An aspartate in a loop between two strands stands out at this site on the archaeal small ribosomal subunit protein eS6. Two arginines of the starting binder, a helical 92-residue minibinder, form salt bridges with it.

Target sequence: MTYRVVISQKDRAMQITVEPNNFLKAFLGKKIGDTIDGGLIGYPGYEFIITGGSDVAGFPMRKDVAGGIKKRILVSKPCTGVRGKRIKKGDRIRILVRGNTITDQIVQVNCVVTKEGKVQLFIDKKEGDADAAPAEGAEAAKDDKKKKKK

Starting binder: HRRMLSRRELRREIERYADRIVYAPLEEIERVLREMRRAIRSRRVSGELREKALLIYAIFRAMWLWKKDEWEEKRENIRLEFQTVIDFLLDQ

Folding the sequences together gives this model.
């Protein structure tokens, strides 16, 4: 099972893969809004706050659902312009979510930096463009070519 | 002269971007993300609100980059994950 953490600071984010034992030591039993020690995931001196996450099946964590449970909730379907369809305010769908507490079934955690350690997470050169997690797409090379030659 | 946006006004704009990002055709999502970043940077908002909005943008982009293979299948899950982030960072 692969455990991933998204760490965000300023306008940049990165994803790291964390060893299962370290992930569980750092996050098991924590809730959305809890602070965690970055030393357990390789960033000593840092502190992060958990903003959310998702489980192995992709069910998202919800701040307003207590515990580490799965729960089916009613949510309003959004109005989306992309599909060209407006959804009326009464429309609701039932979706499975996870509660606000991290269990061993949570495989992705989103967090933000609240205390910075000595080592910078994001370095200079690509600061304007450095929300780069490793690009799975082919766009990494295109940023260079975007230099208008004129 | 444009006045400063309130937290509530900024939240509404971010929620519109979240919906656009979640439901856009896959080939347009990166463009919508770039538009969102540009809009946040150009808005007249407090430094605190701008920082929070940029964090939200960064998280949205990170989720797109790492979930694109399942995006169409899991759109509603991703929308709720986006909402949790928005609620945490901008809800007061």
């Amino acid at each position: 099972m692969t455990y991933r953490v998204v760490i965000s600071q300023k306008d940049r984010a990165m994803q790291i893969t964390v060893e299962p034992n370290n992930f569980l030591k750092a996050f098991l039993g924590k809730k959305i809004g809890d602070t965690i020690d970055g030393g357990l995931i390789g960033y000593p001196g840092y502190e992060f706050i958990i903003t959310g996450g998702s489980d192995v099946a992709g069910f998202p964590m919800r701040k307003d659902v207590a515990g580490g449970i799965k729960k089916r909730i009613l949510v309003s379907k959004p109005c989306t312009g992309v599909r060209g369809k407006r959804i009326k305010k009464g429309d609701r769908i039932r979706i499975l979510v996870r509660g606000n507490t991290i269990t061993d079934q949570i495989v992705q955690v989103n967090c933000v930096v609240t205390k910075e350690g000595k080592v910078q997470l994001f370095i200079d050169k690509k600061e304007g463009d450095a929300d780069a997690a490793p690009a799975e797409g082919a766009e990494a090379a295109k940023d260079d070519k975007k230099k208008k030659k004129k | 002269h444009r006045r400063m946006l309130s937290r509530r006004e900024l939240r509404r704009e971010i929620e519109r971007y979240a919906d656009r990002i979640v439901y856009a055709p896959l080939e347009e999502i990166e463009r919508v993300l770039r538009e969102m970043r540009r809009a946040i940077r150009s808005r007249r908002v407090s430094g605190e609100l701008r920082e929070k909005a940029l964090l939200i943008y960064a998280i949205f982009r990170a989720m797109w980059l790492w979930k694109k293979d399942e995006w169409e299948e899991k759109r509603e899950n991703i929308r709720l994950e986006f909402q949790t982030v928005i609620d945490f960072l901008l809800d007061q």

All structures and outcomes here are computed predictions about the interface, not measurements. Each trial makes one replacement in the running best, initially the starting binder, and is compared with it.

## Trial 1: Leu55

Problem: Binder Leu55, in helix 3, packs against target Ser8, Gln9, Lys10 and Val112, and shares a backbone hydrogen bond with Lys10. Is L55A favourable for binding?

Solution: It is predicted to be neutral and is not kept. Alanine only grazes target Ser8, Lys10 and Val112, so leucine's extra packing appears dispensable.

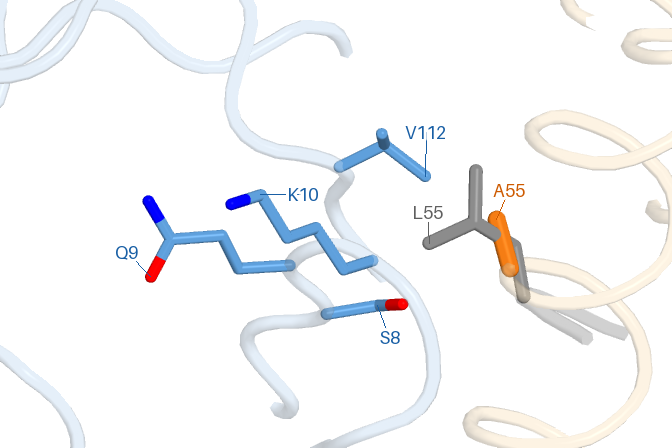
L55A near target Ser8, Gln9, Lys10 and Val112, with the old side chain gray, the new one orange and target residues blue. These views use one predicted model apiece and draw its polar contacts as dashes; the discussion ignores those that don't recur across predictions.

## Trial 2: Pro25

Problem: Binder Pro25 sits in a loop, without steady target contact. Suppose P25M were introduced. What would happen to binding?

Solution: It would probably weaken greatly, so proline stays. The variant has no reliable predicted placement on the target. Contacts do not explain this, but proline's rigid backbone may help position the neighbouring helices.

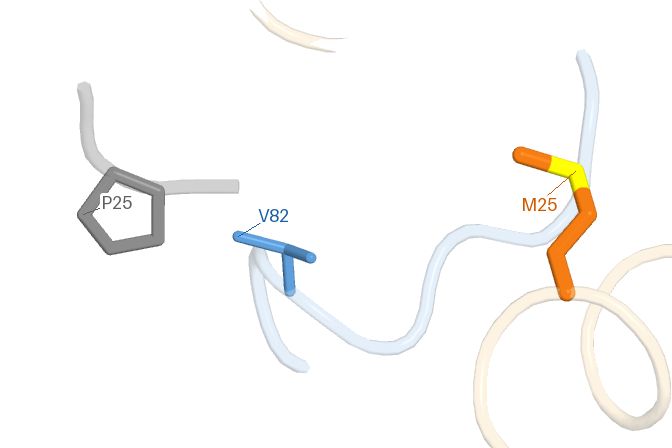
P25M overlaid on the earlier pose, with target Val82.

## Trial 3: Lys74

Problem: Binder Lys74, in helix 4, hydrogen-bonds to the backbone of target Ala57. Does K74Q reduce affinity?

Solution: No, it raises predicted affinity, and this variant becomes the running best. Glutamine keeps the bond, while binder Asn77 gains packing against target Phe59. An uncharged side chain may suit this loop better, since lysine's charge is costly to shield from water.

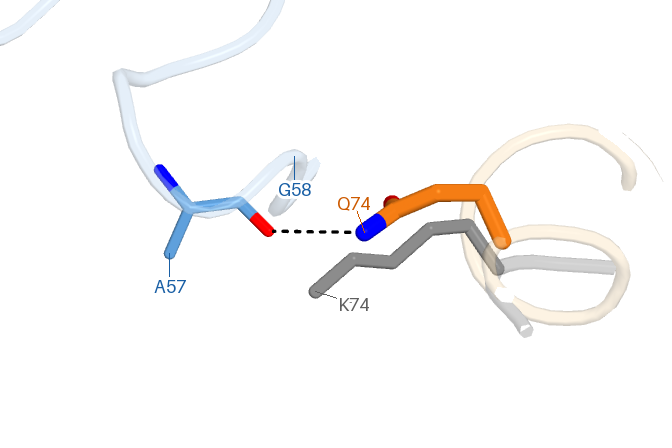
K74Q beside target Ala57 and Gly58.

## Trial 4: Arg79

Problem: Binder Arg79, in helix 4, hydrogen-bonds to the backbone of target Ser76 and packs against target Pro78. Is R79F a favourable change?

Solution: No, it is predicted to be unfavourable and is dropped. Phenylalanine packs against target Pro78 and Gly81, the pose shifts, and binder Lys67 gains a hydrogen bond to target Ser54. The ring cannot replace arginine's hydrogen bond, which may explain the decline, though the shift clouds the cause.

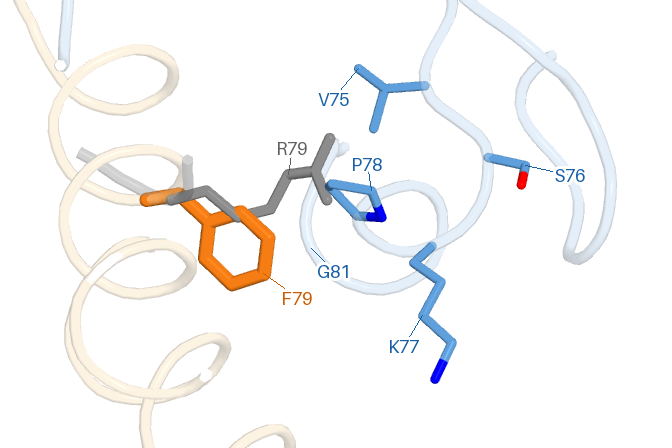
R79F near target Ser76, Pro78 and Gly81.

## Trial 5: Leu54

Problem: Binder Leu54, in helix 3, rests against target Asp11. What would L54F do to binding?

Solution: Probably very little, and leucine stays. Phenylalanine rests against the same aspartate and finds no further partner, so its larger nonpolar surface seems to go unused.

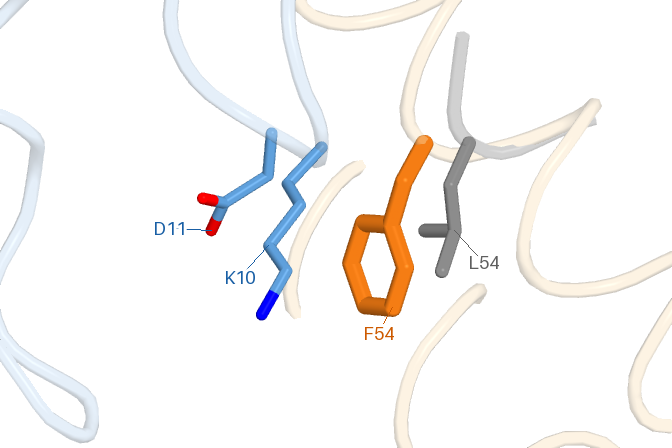
L54F beside target Lys10 and Asp11.

## Trial 6: Asp19

Problem: Binder Asp19, in helix 1, has no steady target contact. Does D19E lower affinity?

Solution: No, predicted affinity stays about level, and the replacement is not kept. Glutamate just brushes target Pro78, and binder Lys67 gains a hydrogen bond to target Ser54. Lengthening an acid at the interface's edge apparently adds little.

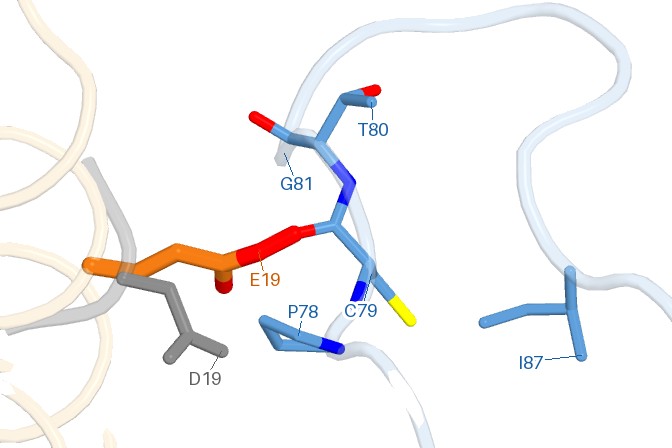
D19E near target Pro78, Cys79 and Thr80.

## Trial 7: Ile59

Problem: Binder Ile59, in helix 3, packs against Ser8 in a target strand. Would I59L favour binding?

Solution: Yes, it is predicted to be favourable and joins K74Q in the running best. Leucine packs against the same serine, so the contacts leave the gain unexplained. It branches farther from the backbone than isoleucine, which may suit both the helix and the available space.

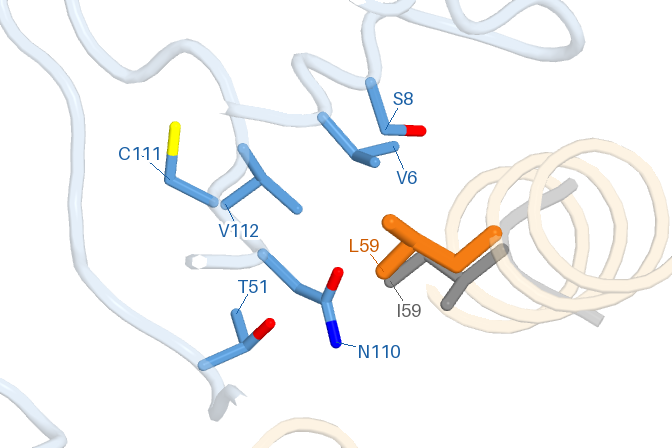
I59L near target Val6, Ser8, Asn110 and Val112.

## Trial 8: Gln74

Problem: Binder Gln74 hydrogen-bonds to the backbone of target Ala57. Suppose Q74T were introduced. How would binding respond?

Solution: Little change is expected, and glutamine stays. Threonine makes no steady target contact. Binder Asn77 trades packing on target Gly58 and Phe59 for a hydrogen bond to the Gly58 backbone. Binder Glu76 gains contact with target Lys77, while binder Leu59 loses target Ser8. The Ala57 bond thus seems optional, and the earlier gain may owe more to removing lysine's charge.

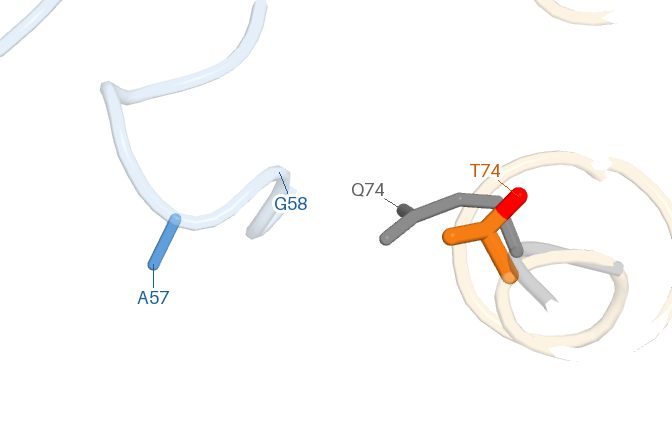
Q74T beside target Ala57 and Gly58.

## Trial 9: Glu81

Problem: Binder Glu81, in helix 4, packs against target Pro60 and hydrogen-bonds to target Gln108 and Asn110. Does E81R reduce affinity?

Solution: Yes, the predicted reduction is large, and glutamate stays. No trustworthy bound arrangement emerges. Arginine is longer, oppositely charged and unable to accept hydrogen bonds from the two amides, so it probably disrupts an important polar anchor.

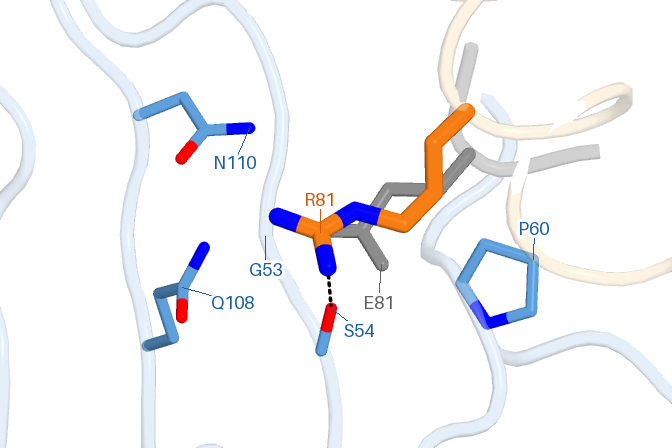
E81R near target Pro60, Gln108 and Asn110.

## Trial 10: Trp66

Problem: In the running best, binder Trp66 in helix 3 packs against target Gln15. Is W66L favourable for binding?

Solution: Yes, the prediction is favourable, and W66L is carried forward with K74Q and I59L. Leucine packs against target Arg4 and Gln108 instead. A compact nonpolar side chain may nestle against their carbon stems more easily than a broad, rigid ring.

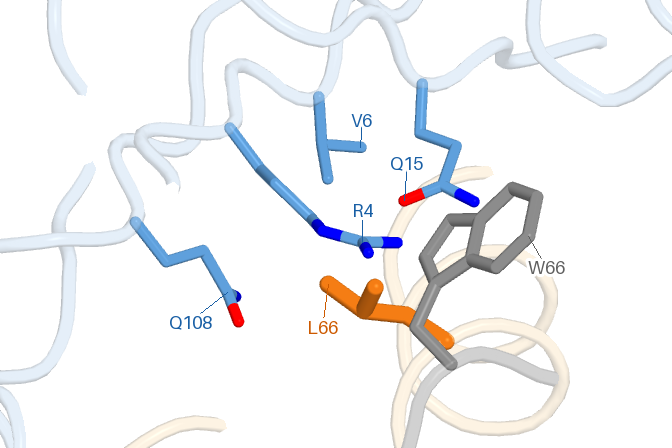
W66L among target Arg4, Val6, Gln15 and Gln108.

## Trial 11: Leu66

Problem: Binder Leu66 packs against target Arg4 and Gln108. What would happen to binding with L66D?

Solution: It would probably weaken, so leucine stays. Aspartate touches target Arg4 and Gln15, forming a salt bridge and a hydrogen bond respectively. Binder Leu59 gains contact with target Asn110, and binder Lys67 hydrogen-bonds to target Gln108 but lies near the like charge of Arg4. That repulsion, plus the cost of stripping water from aspartate, may outweigh the new bonds.

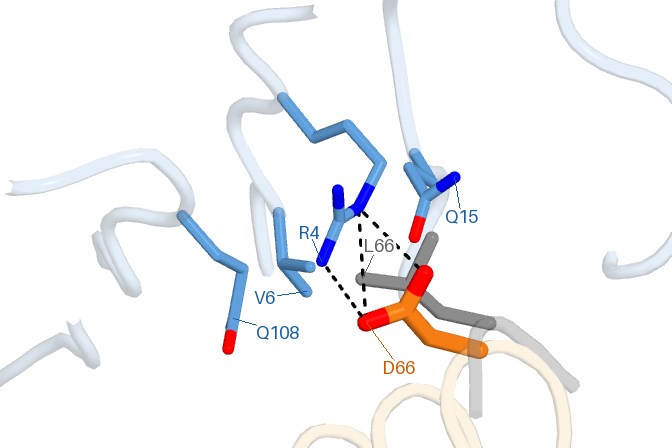
L66D among target Arg4, Val6, Gln15 and Gln108.

## Trial 12: Ala58

Problem: Binder Ala58, in helix 3, packs against target Asp11, Arg12 and Ala13. Does A58V reduce affinity?

Solution: Yes, predicted affinity falls, and alanine stays. Valine touches the same residues, but binder Arg37 loses its salt bridge to target Asp11, and binder Leu55 loses its backbone hydrogen bonds to target Ser8 and Lys10. The added bulk likely wedges the helix away from this loop.

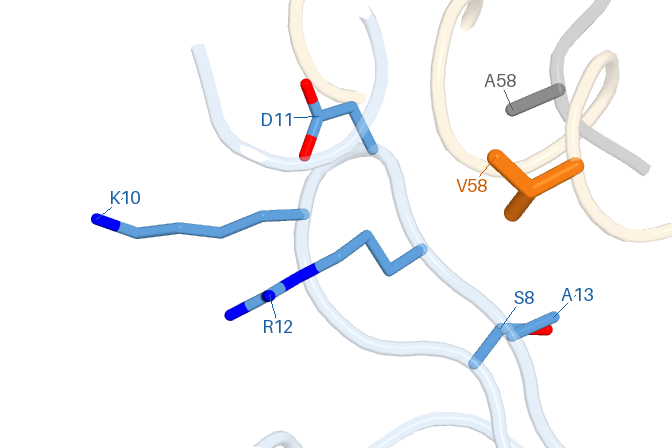
A58V against target Asp11, Arg12 and Ala13.

## Trial 13: Tyr17

Problem: Binder Tyr17, in helix 1, makes no steady contact with the target. Is Y17F a favourable change?

Solution: It is neither helpful nor harmful in the prediction, and is not kept. Phenylalanine also stays clear of the target, so the missing hydroxyl presumably matters little to the interface.

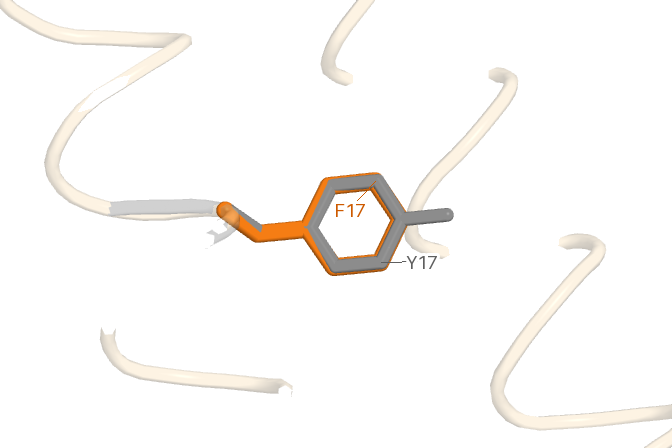
Y17F with the old binder overlaid on the new pose and no target residue close enough to draw.

## Trial 14: Lys68

Problem: Binder Lys68 lies in a loop and has no lasting target contact. Suppose K68I were introduced. What would binding do?

Solution: It would probably change little, and lysine stays. Isoleucine finds no steady partner either, which may explain the indifference. Elsewhere, binder Leu66 gains contact with target Gln15, while binder Tyr23 and Arg79 lose target Pro78.

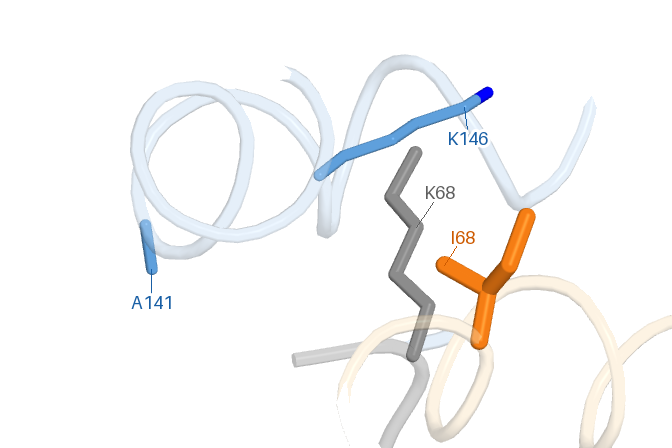
K68I with target Ala141 and Lys146.

## Trial 15: Ala62

Problem: Binder Ala62, in helix 3, lightly touches target Val6 and Ala13. Does A62E lower affinity?

Solution: No, predicted affinity is essentially unchanged, and alanine stays. Glutamate packs against target Val6, Ala13 and Met14 and hydrogen-bonds to the Gln15 backbone. Binder Tyr23 gains target Val82, binder Leu66 trades target Gln108 for Gln15, and binder Arg79 loses target Pro78. The losses and the cost of partly burying a charge may cancel the gains.

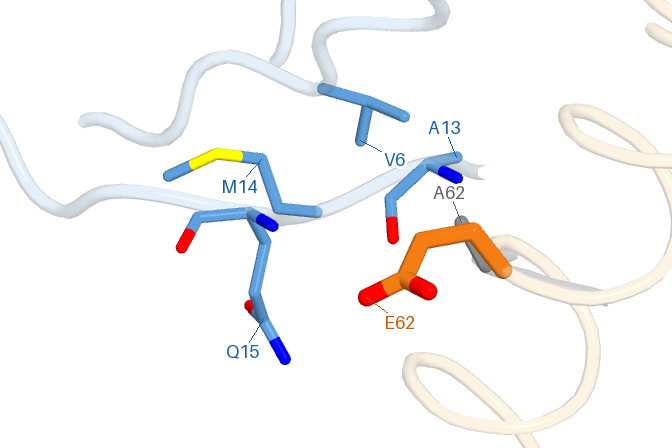
A62E beside target Val6, Ala13, Met14 and Gln15.

## What the target wants

The best design overall carries I59L, W66L and K74Q. Its modelled interface is confident, and its predicted binding is far better than the starting binder's.

Final binder: HRRMLSRRELRREIERYADRIVYAPLEEIERVLREMRRAIRSRRVSGELREKALLIYALFRAMWLLKKDEWEEQRENIRLEFQTVIDFLLDQ

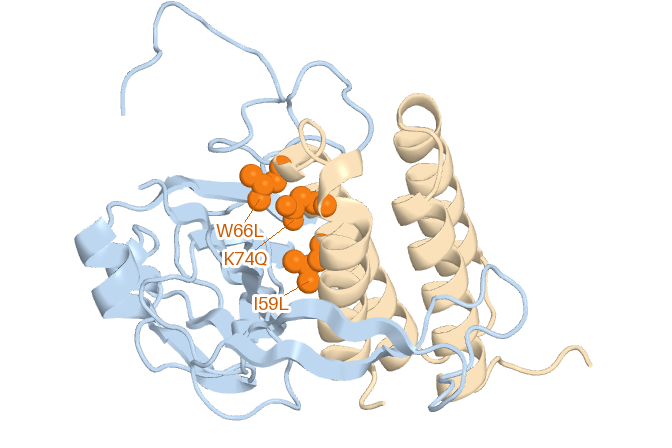
The final complex, with the target pale blue, the binder pale orange and side chains that differ from the start as orange spheres.

Along binder helix 3, the predictions favour modest nonpolar side chains: alanine at 58 against the target's Asp11 loop, leucine at 59 against target Ser8, and leucine at 66 against target Arg4 and Gln108. Binder Arg37 and Arg41 pair with target Asp11, though neither was varied.

Along helix 4, they favour glutamate at 81 for target Gln108 and Asn110, an uncharged polar residue at 74, and arginine over phenylalanine at 79. Also untested are binder Asn77, Leu80 and Thr84, which meet the target's loop from Gly58 to Met61, and binder Phe88, which covers a patch including target Ile32 and Ile49.

The predictions argue against replacing binder Pro25 with methionine, reversing the charge at 81, adding branched bulk at 58, or placing aspartate or tryptophan at 66. Binder positions 17, 19, 54, 55, 62 and 68 tolerate the replacements tried. In these models, additional contacts alone do not ensure better binding.